Engineer: The target is an Ig-like V-type domain of the rat polymeric immunoglobulin receptor: NDTHVYTKDIGRTVTIECRFKEGNAHSKKSLCKKRGEACEVVIDSTEYVDPSYKDRAILFMKGTSRDIFYVNISHLIPSDAGLYVCQAGEGPSADKNNADLQV

The starting minibinder is: QSNELLTVVINLSSLSDSDKKKFIKAAKKYATVVSITSTSVTVTVSEERITNFFYASNRFMRRVFKRPPDVEDPDFDSYDEDGNPVEVAFN

The predicted pose of the binder on its target:
């Protein structure tokens, strides 16, 4: 349960790095934000983006390996703060790691 | 050969059709367009250019949505008082 902490001021930009073990090259990639026990998808590799992030979040991947993806979130607002989960794959076997965004 | 390409997916659903076309036209200066849907564009951008691509994309969105300039942007002085790019890729 590694959690990477990102600290940015309101209005600034963060790039969240989501790194996974090899073997996730073709897995769906997503970043979700925890809300209670639920984790609501912010952006994923199938071109979905949550309405409140539409013009502020960009997902990008390195080459064809896709062992790492990034989410750039600009114009940060206080409600962006919270715990995010990087996921590679779907369901309970998905590879996961955490990012804690402090605004 | 360390010039790796990054795949970037950009959601454009918040933009007017006119602004979508402007964004895509300007993005071609930094990136190769891979696909376009009604709500998004997917591009490839070299690692060398990815940071500048993000700043240019964020400047475009800032102009359209009239947000204040980001002081961390290395081209901060490239915006006028209305938030429009003065000379950068997306004007």
């Amino acid at each position: 349960n590694d959690t990477h902490v990102y600290t940015k001021d309101i209005g600034r930009t963060v790039t969240i790095e989501c790194r996974f073990k090899e073997g996730n090259a073709h897995s769906k990639k997503s970043l979700c934000k925890k809300r209670g026990e639920a984790c609501e998808v912010v952006i994923d590799s199938t071109e979905y983006v949550d309405p409140s992030y539409k013009d502020r979040a960009i997902l990008f991947m390195k080459g064809t390996s896709r062992d790492i993806f990034y989410v750039n979130i600009s114009h940060l607002i206080p409600s962006d703060a919270g715990l995010y989960v990087c996921q590679a794959g779907e369901g309970p076997s998905a590879d996961k790691n955490n990012a804690d965004l402090q605004v | 050969q360390s010039n790796e390409l990054l795949t970037v997916v950009i959601n454009l659903s918040s933009l007017s059709d006119s602004d979508k076309k402007k964004f895509i036209k300007a993005a071609k200066k930094y990136a190769t367009v891979v696909s376009i849907t009604s709500t998004s564009v997917t591009v490839t951008v070299s690692e060398e250019r990815i940071t500048n691509f993000f700043y240019a994309s964020n400047r475009f969105m800032r102009r359209v949505f009239k947000r204040p300039p980001d002081v961390e942007d290395p081209d901060f002085d490239s915006y006028d008082e209305d938030g429009n790019p003065v000379e950068v890729a997306f004007n």

How does it sit?

Analyst: Every structure and binding outcome here is computed, not measured. The binder's first strand pairs with the target, backbone to backbone, at target L59, M61 and G63. Binder L6, V8, I50 and F54 gather around target F60, while binder E47 and R67 form salt bridges with target K62 and D55, respectively.

Engineer: What does L6F/T7E/I50R do?

Analyst: L6 lies against target F60, M61 and K62, T7 pairs with M61's backbone, and I50 touches F60. Predicted affinity rises, making this candidate the parent for further swaps. F6 and R50 still meet target F60, and E7 keeps the backbone bond. Binder I10 reaches target I58, while binder E47 loses its salt bridge. No single swap can take the credit.

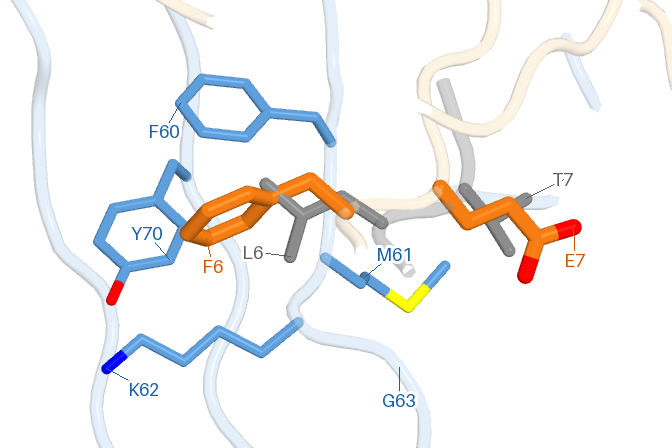
L6F/T7E near target F60, M61 and K62, with old side chains gray, new ones orange and target residues blue. In every panel, a dashed line is a polar contact in that particular model; the text follows the consensus of the predictions, so the two can differ.

Engineer: How about E4D/R67K?

Analyst: E4 touches target K62; R67 bridges to target D55 and rests against R56 and H75. The candidate comes out behind in the prediction, with no reliable pose. Both charges are preserved, so side-chain reach or shape may matter.

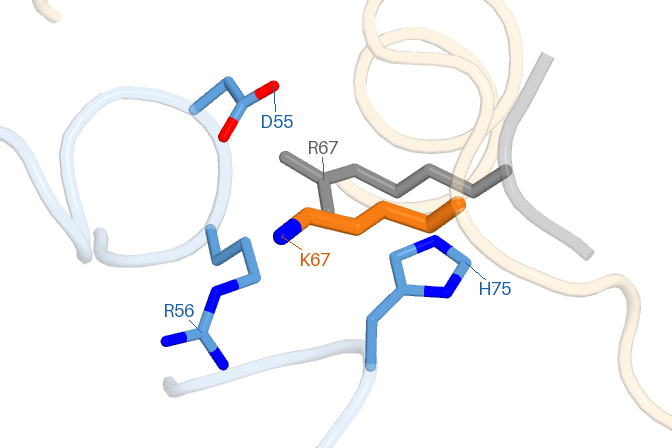
R67K overlaid on the parent's pose, near target D55, R56 and H75.

Engineer: And F6L/N11D/R62K?

Analyst: F6 contacts target F60 and K62, N11 hydrogen-bonds to target E47's backbone and touches V49, and R62 meets target H75. Predicted affinity falls sharply, and the placement is uncertain. Aspartate may suit position 11 poorly, since its side chain cannot donate a hydrogen bond and brings negative charge near target E47.

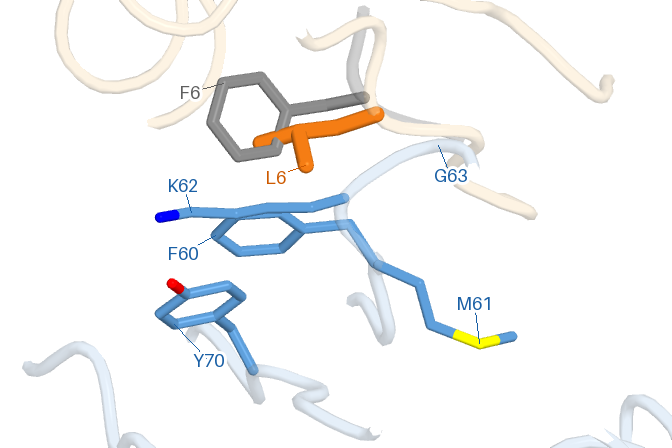
F6L overlaid on the parent's pose, near target F60 and K62.

Engineer: What happens with S14F/D80L?

Analyst: Both sit in loops, S14 against target K54 and D80 without a lasting target contact. This comes out far behind in the prediction, with no dependable pose. Phenylalanine might crowd the lysine, though losing the aspartate could also disturb the binder itself.

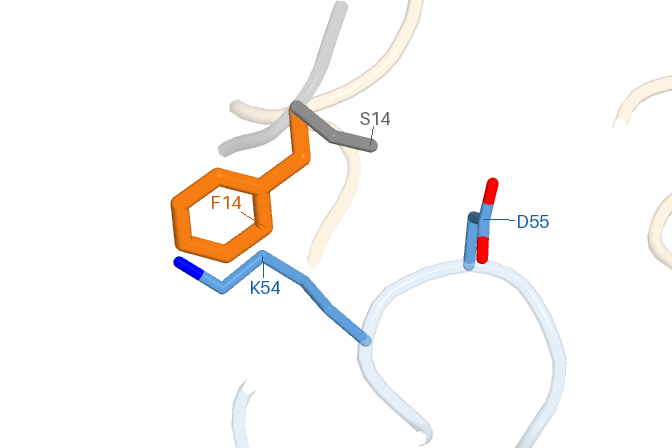
S14F overlaid on the parent's pose, beside target K54 and D55.

Engineer: What about F6L/R67E?

Analyst: F6 rests on target F60 and K62, and R67 pairs with target D55. Predicted affinity falls. The new contacts are uncertain, but replacing a salt bridge with two facing negative charges is a plausible cause.

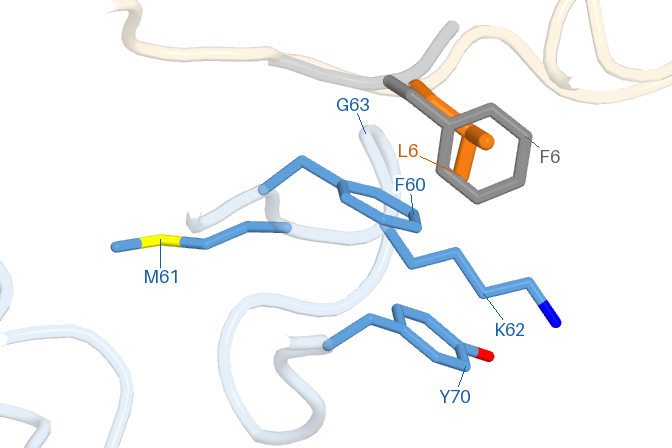
F6L near target F60, K62 and Y70.

Engineer: And F6L/V8S?

Analyst: Both first-strand residues touch target F60. In the prediction this lands far behind the parent, without a settled pose. Serine's hydroxyl may be costly to bury against an aromatic ring, although its effect is not isolated.

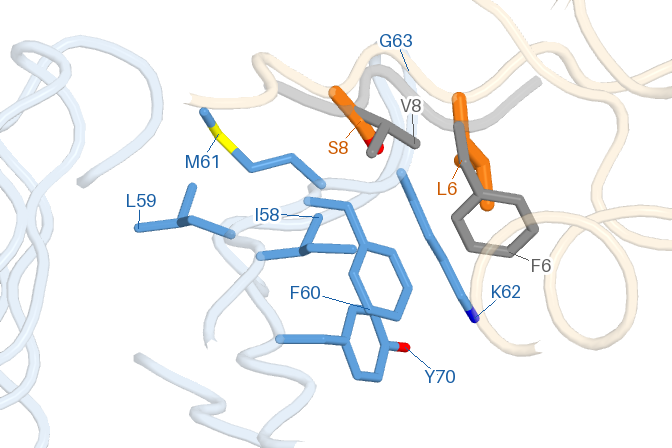
F6L/V8S overlaid on the parent's pose, near target I58, F60 and K62.

Engineer: How does E4S/E7Y/N58V fare?

Analyst: E4 meets target K62, E7 shares a backbone bond with target M61, and N58, on the second helix, touches target S74. Predicted affinity falls steeply, and no trustworthy pose emerges. Removing two acids near a target lysine could weaken electrostatic attraction.

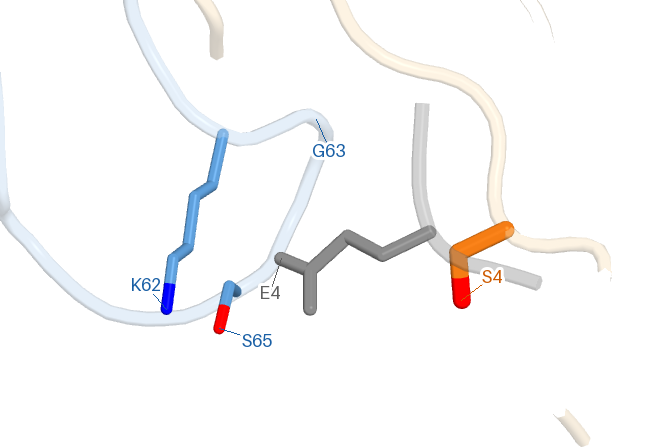
E4S overlaid on the parent's pose, near target K62, G63 and S65.

Engineer: What of E4Q/V8L/F54V?

Analyst: E4 touches target K62, V8 touches F60, and F54 spans target I58, F60 and N72. The candidate comes out far behind in the prediction, its placement unresolved. Valine probably covers less of that patch than phenylalanine, and leucine may crowd position 8.

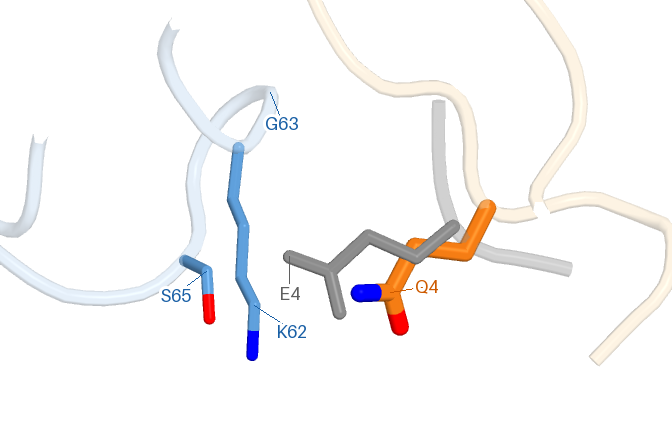
E4Q overlaid on the parent's pose, near target K62, G63 and S65.

Engineer: And F6L/V8A/A89D?

Analyst: F6 and V8 lie against target F60, with F6 also on K62; A89, in a loop, has no regular target partner. Predicted affinity rises, and this becomes the parent. L6 adds target Y70, A8 still touches F60, and D89 has no lasting contact. Binder V45 and F53 now reach target F60, and V9 reaches target T46, while binder I10 and R50 lose their packing. Alanine may let neighbors close around the ring without serine's polarity. Evidently L6 is tolerated, which casts suspicion on its companion swaps in the earlier losses.

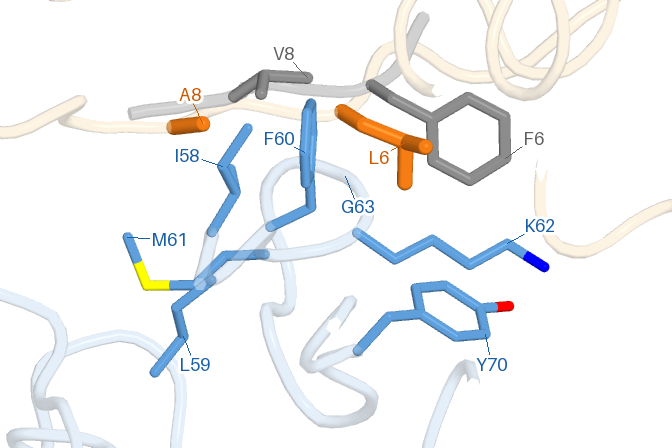
F6L/V8A near target F60, K62 and Y70.

Engineer: What does V45T/P68Y do?

Analyst: V45, on the third strand, contacts target F60, while P68 grazes target H75. Predicted affinity falls a long way, leaving no reliable pose. A hydroxyl beside the ring may be unfavorable, or losing proline may reshape the loop.

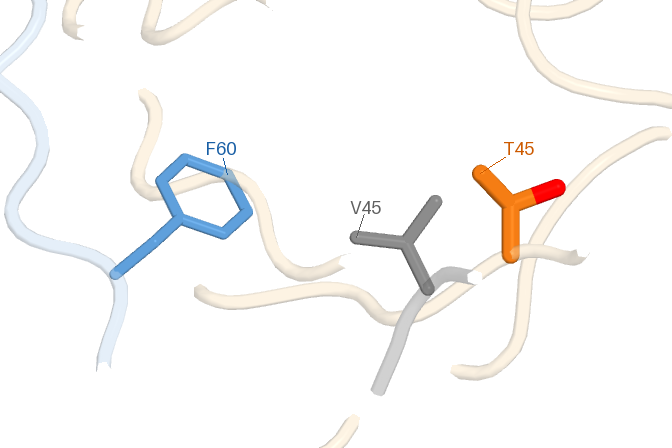
V45T overlaid on the parent's pose, beside target F60.

Engineer: How about N11H/S57N/D70P?

Analyst: N11 bonds to target E47's backbone, S57 brushes target I58, and D70 touches target G11. This comes out behind in the prediction. H11 rests on target E47 and V49 without that hydrogen bond, N57 meets I58, and P70 skims G11 and R12. Contacts appear elsewhere, but binder T39 also loses its bond to target E47, so weaker anchoring there may outweigh the gains.

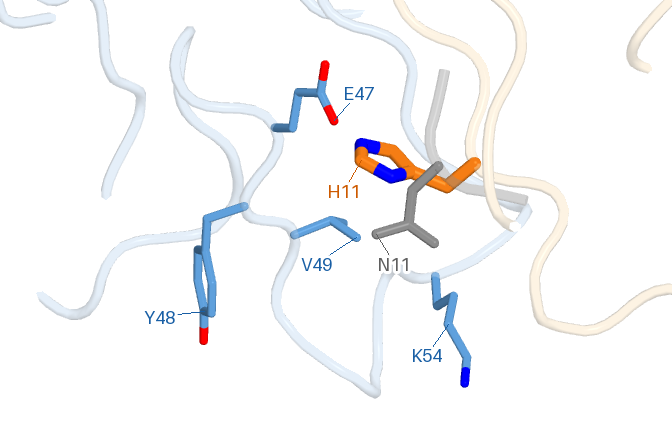
N11H near target E47, V49 and K54.

Engineer: And F53A/P85Y?

Analyst: F53 presses on target F60 from the second helix, and P85 just reaches target R12. The prediction puts this far behind. The binder adopts a different pose, with neither new residue in steady contact. Losing the aromatic packing plausibly unseats the helix.

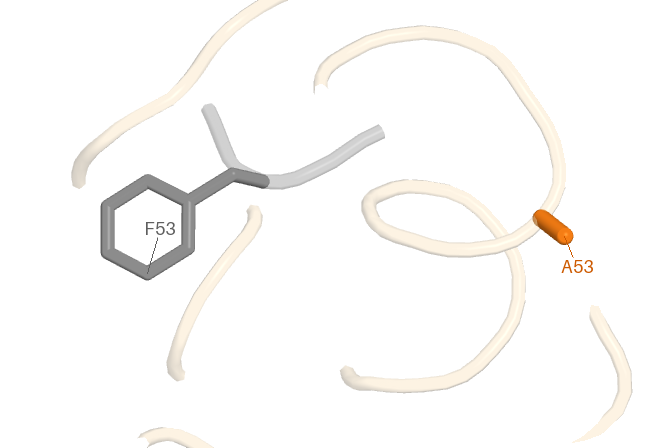
F53A, with the parent binder overlaid on the new pose.

Engineer: What happens with E4T/F54L/M61H?

Analyst: E4 contacts target K62, F54 contacts target F60 and N72, and binder M61 meets target D55. Predicted affinity falls heavily, with no clear placement. Together with the F54V candidate, this suggests that smaller aliphatic groups cannot replace the ring, though both candidates also remove E4's charge.

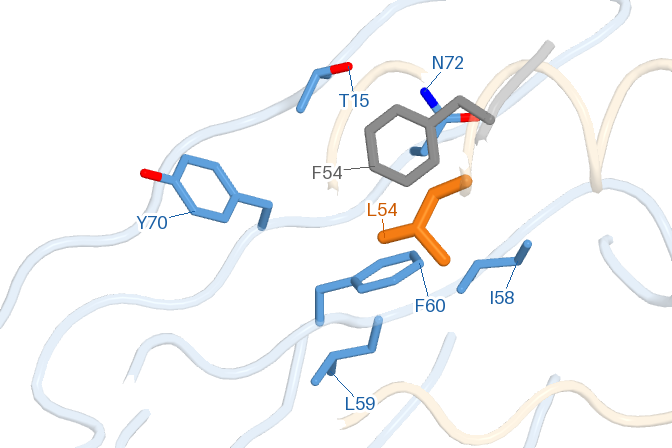
F54L overlaid on the parent's pose, near target I58, F60 and N72.

Engineer: What about V45A/D82E/N84H?

Analyst: V45 touches target F60. In the binder's loop, D82 bridges to target K8 and bonds to T15 and N72, while N84 bonds to target T13. The candidate comes out far behind in the prediction, lacking a dependable pose. Alanine may leave a gap, and the larger loop residues may misalign those hydrogen bonds.

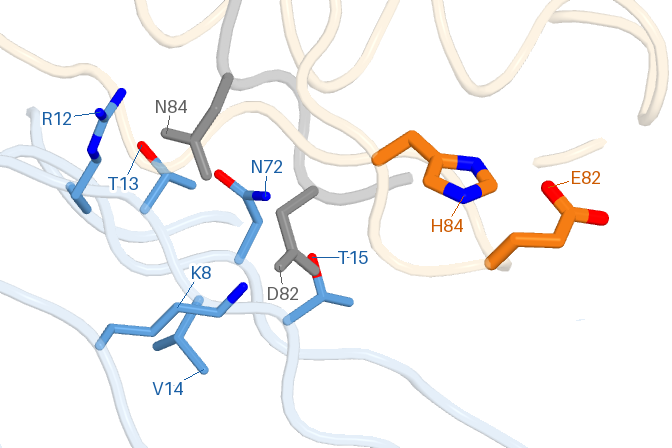
D82E/N84H overlaid on the parent's pose, near target K8, T13 and T15.

Engineer: And V9E/N11W/D70T?

Analyst: V9 lies against target T46 and E47, N11 bonds to that glutamate's backbone, and D70 meets target G11. Predicted affinity falls sharply, and the new contacts are unclear. E9 could repel target E47, while tryptophan may not fit where asparagine does.

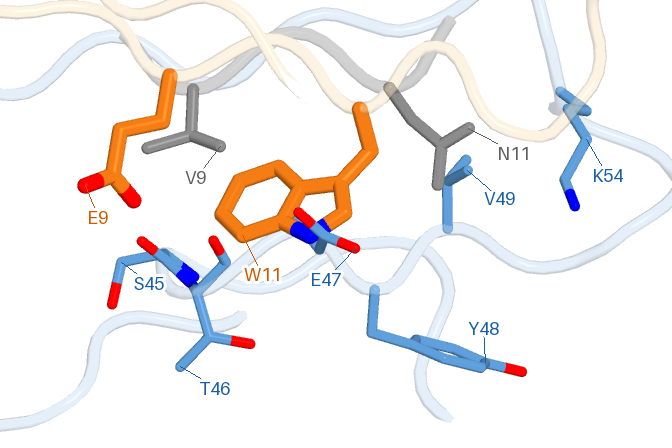
V9E/N11W overlaid on the parent's pose, near target T46, E47 and V49.

Engineer: How does S57F/E72D fare?

Analyst: S57 only brushes target I58, and E72, in a loop, has no consistent target contact. This comes out ahead in the prediction, and both swaps are kept. F57 spreads over target D55, R56 and I58, while D72 forms a salt bridge with target R12 and bonds to T13's backbone. Binder E47 regains its bridge to target K62, though binder D82 loses its own to target K8. Broader packing and the new polar anchor may both contribute.

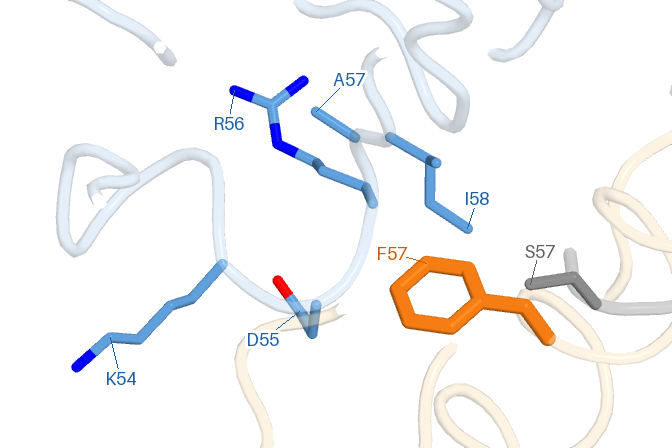
S57F near target D55, R56 and I58.

Engineer: Which design is best overall?

Analyst: That candidate, with predicted affinity far above the start and a confidently modeled interface. It carries T7E/V8A/I50R/S57F/E72D/A89D: QSNELLEAVINLSSLSDSDKKKFIKAAKKYATVVSITSTSVTVTVSEERRTNFFYAFNRFMRRVFKRPPDVDDPDFDSYDEDGNPVEVDFN

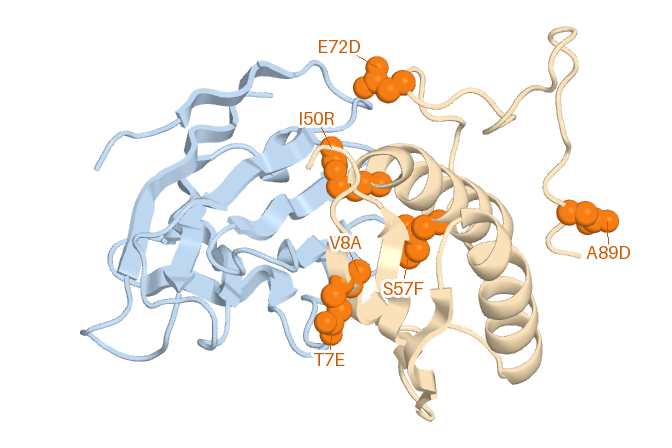
The final complex, with the target pale blue, the binder pale orange and side chains that differ from the start as orange spheres.

Engineer: So what does this target want from a binder?

Analyst: The predictions favor a strand paired with target M61 and G63, and a largely nonpolar cluster around target F60 and I58. On the binder, that means leucine at 6, a small nonpolar residue at 8, valine at 45, and aromatic rings at 53, 54 and 57, with R50 lying against target F60 and Y70.

Around that cluster they favor complementary charges: binder E4 and E47 with target K62, binder E7 with target R66, binder R67 with target D55, and binder D72 with target R12. Asparagine at 11 supplies a hydrogen bond to target E47's backbone.

Because the swaps come in groups, each preference is an inference. Still, the predictions argue against hydroxyls at binder 8 or 45, smaller side chains at 53 or 54, acids at 9, 11 or 67, and bulky rings at 11 or 14.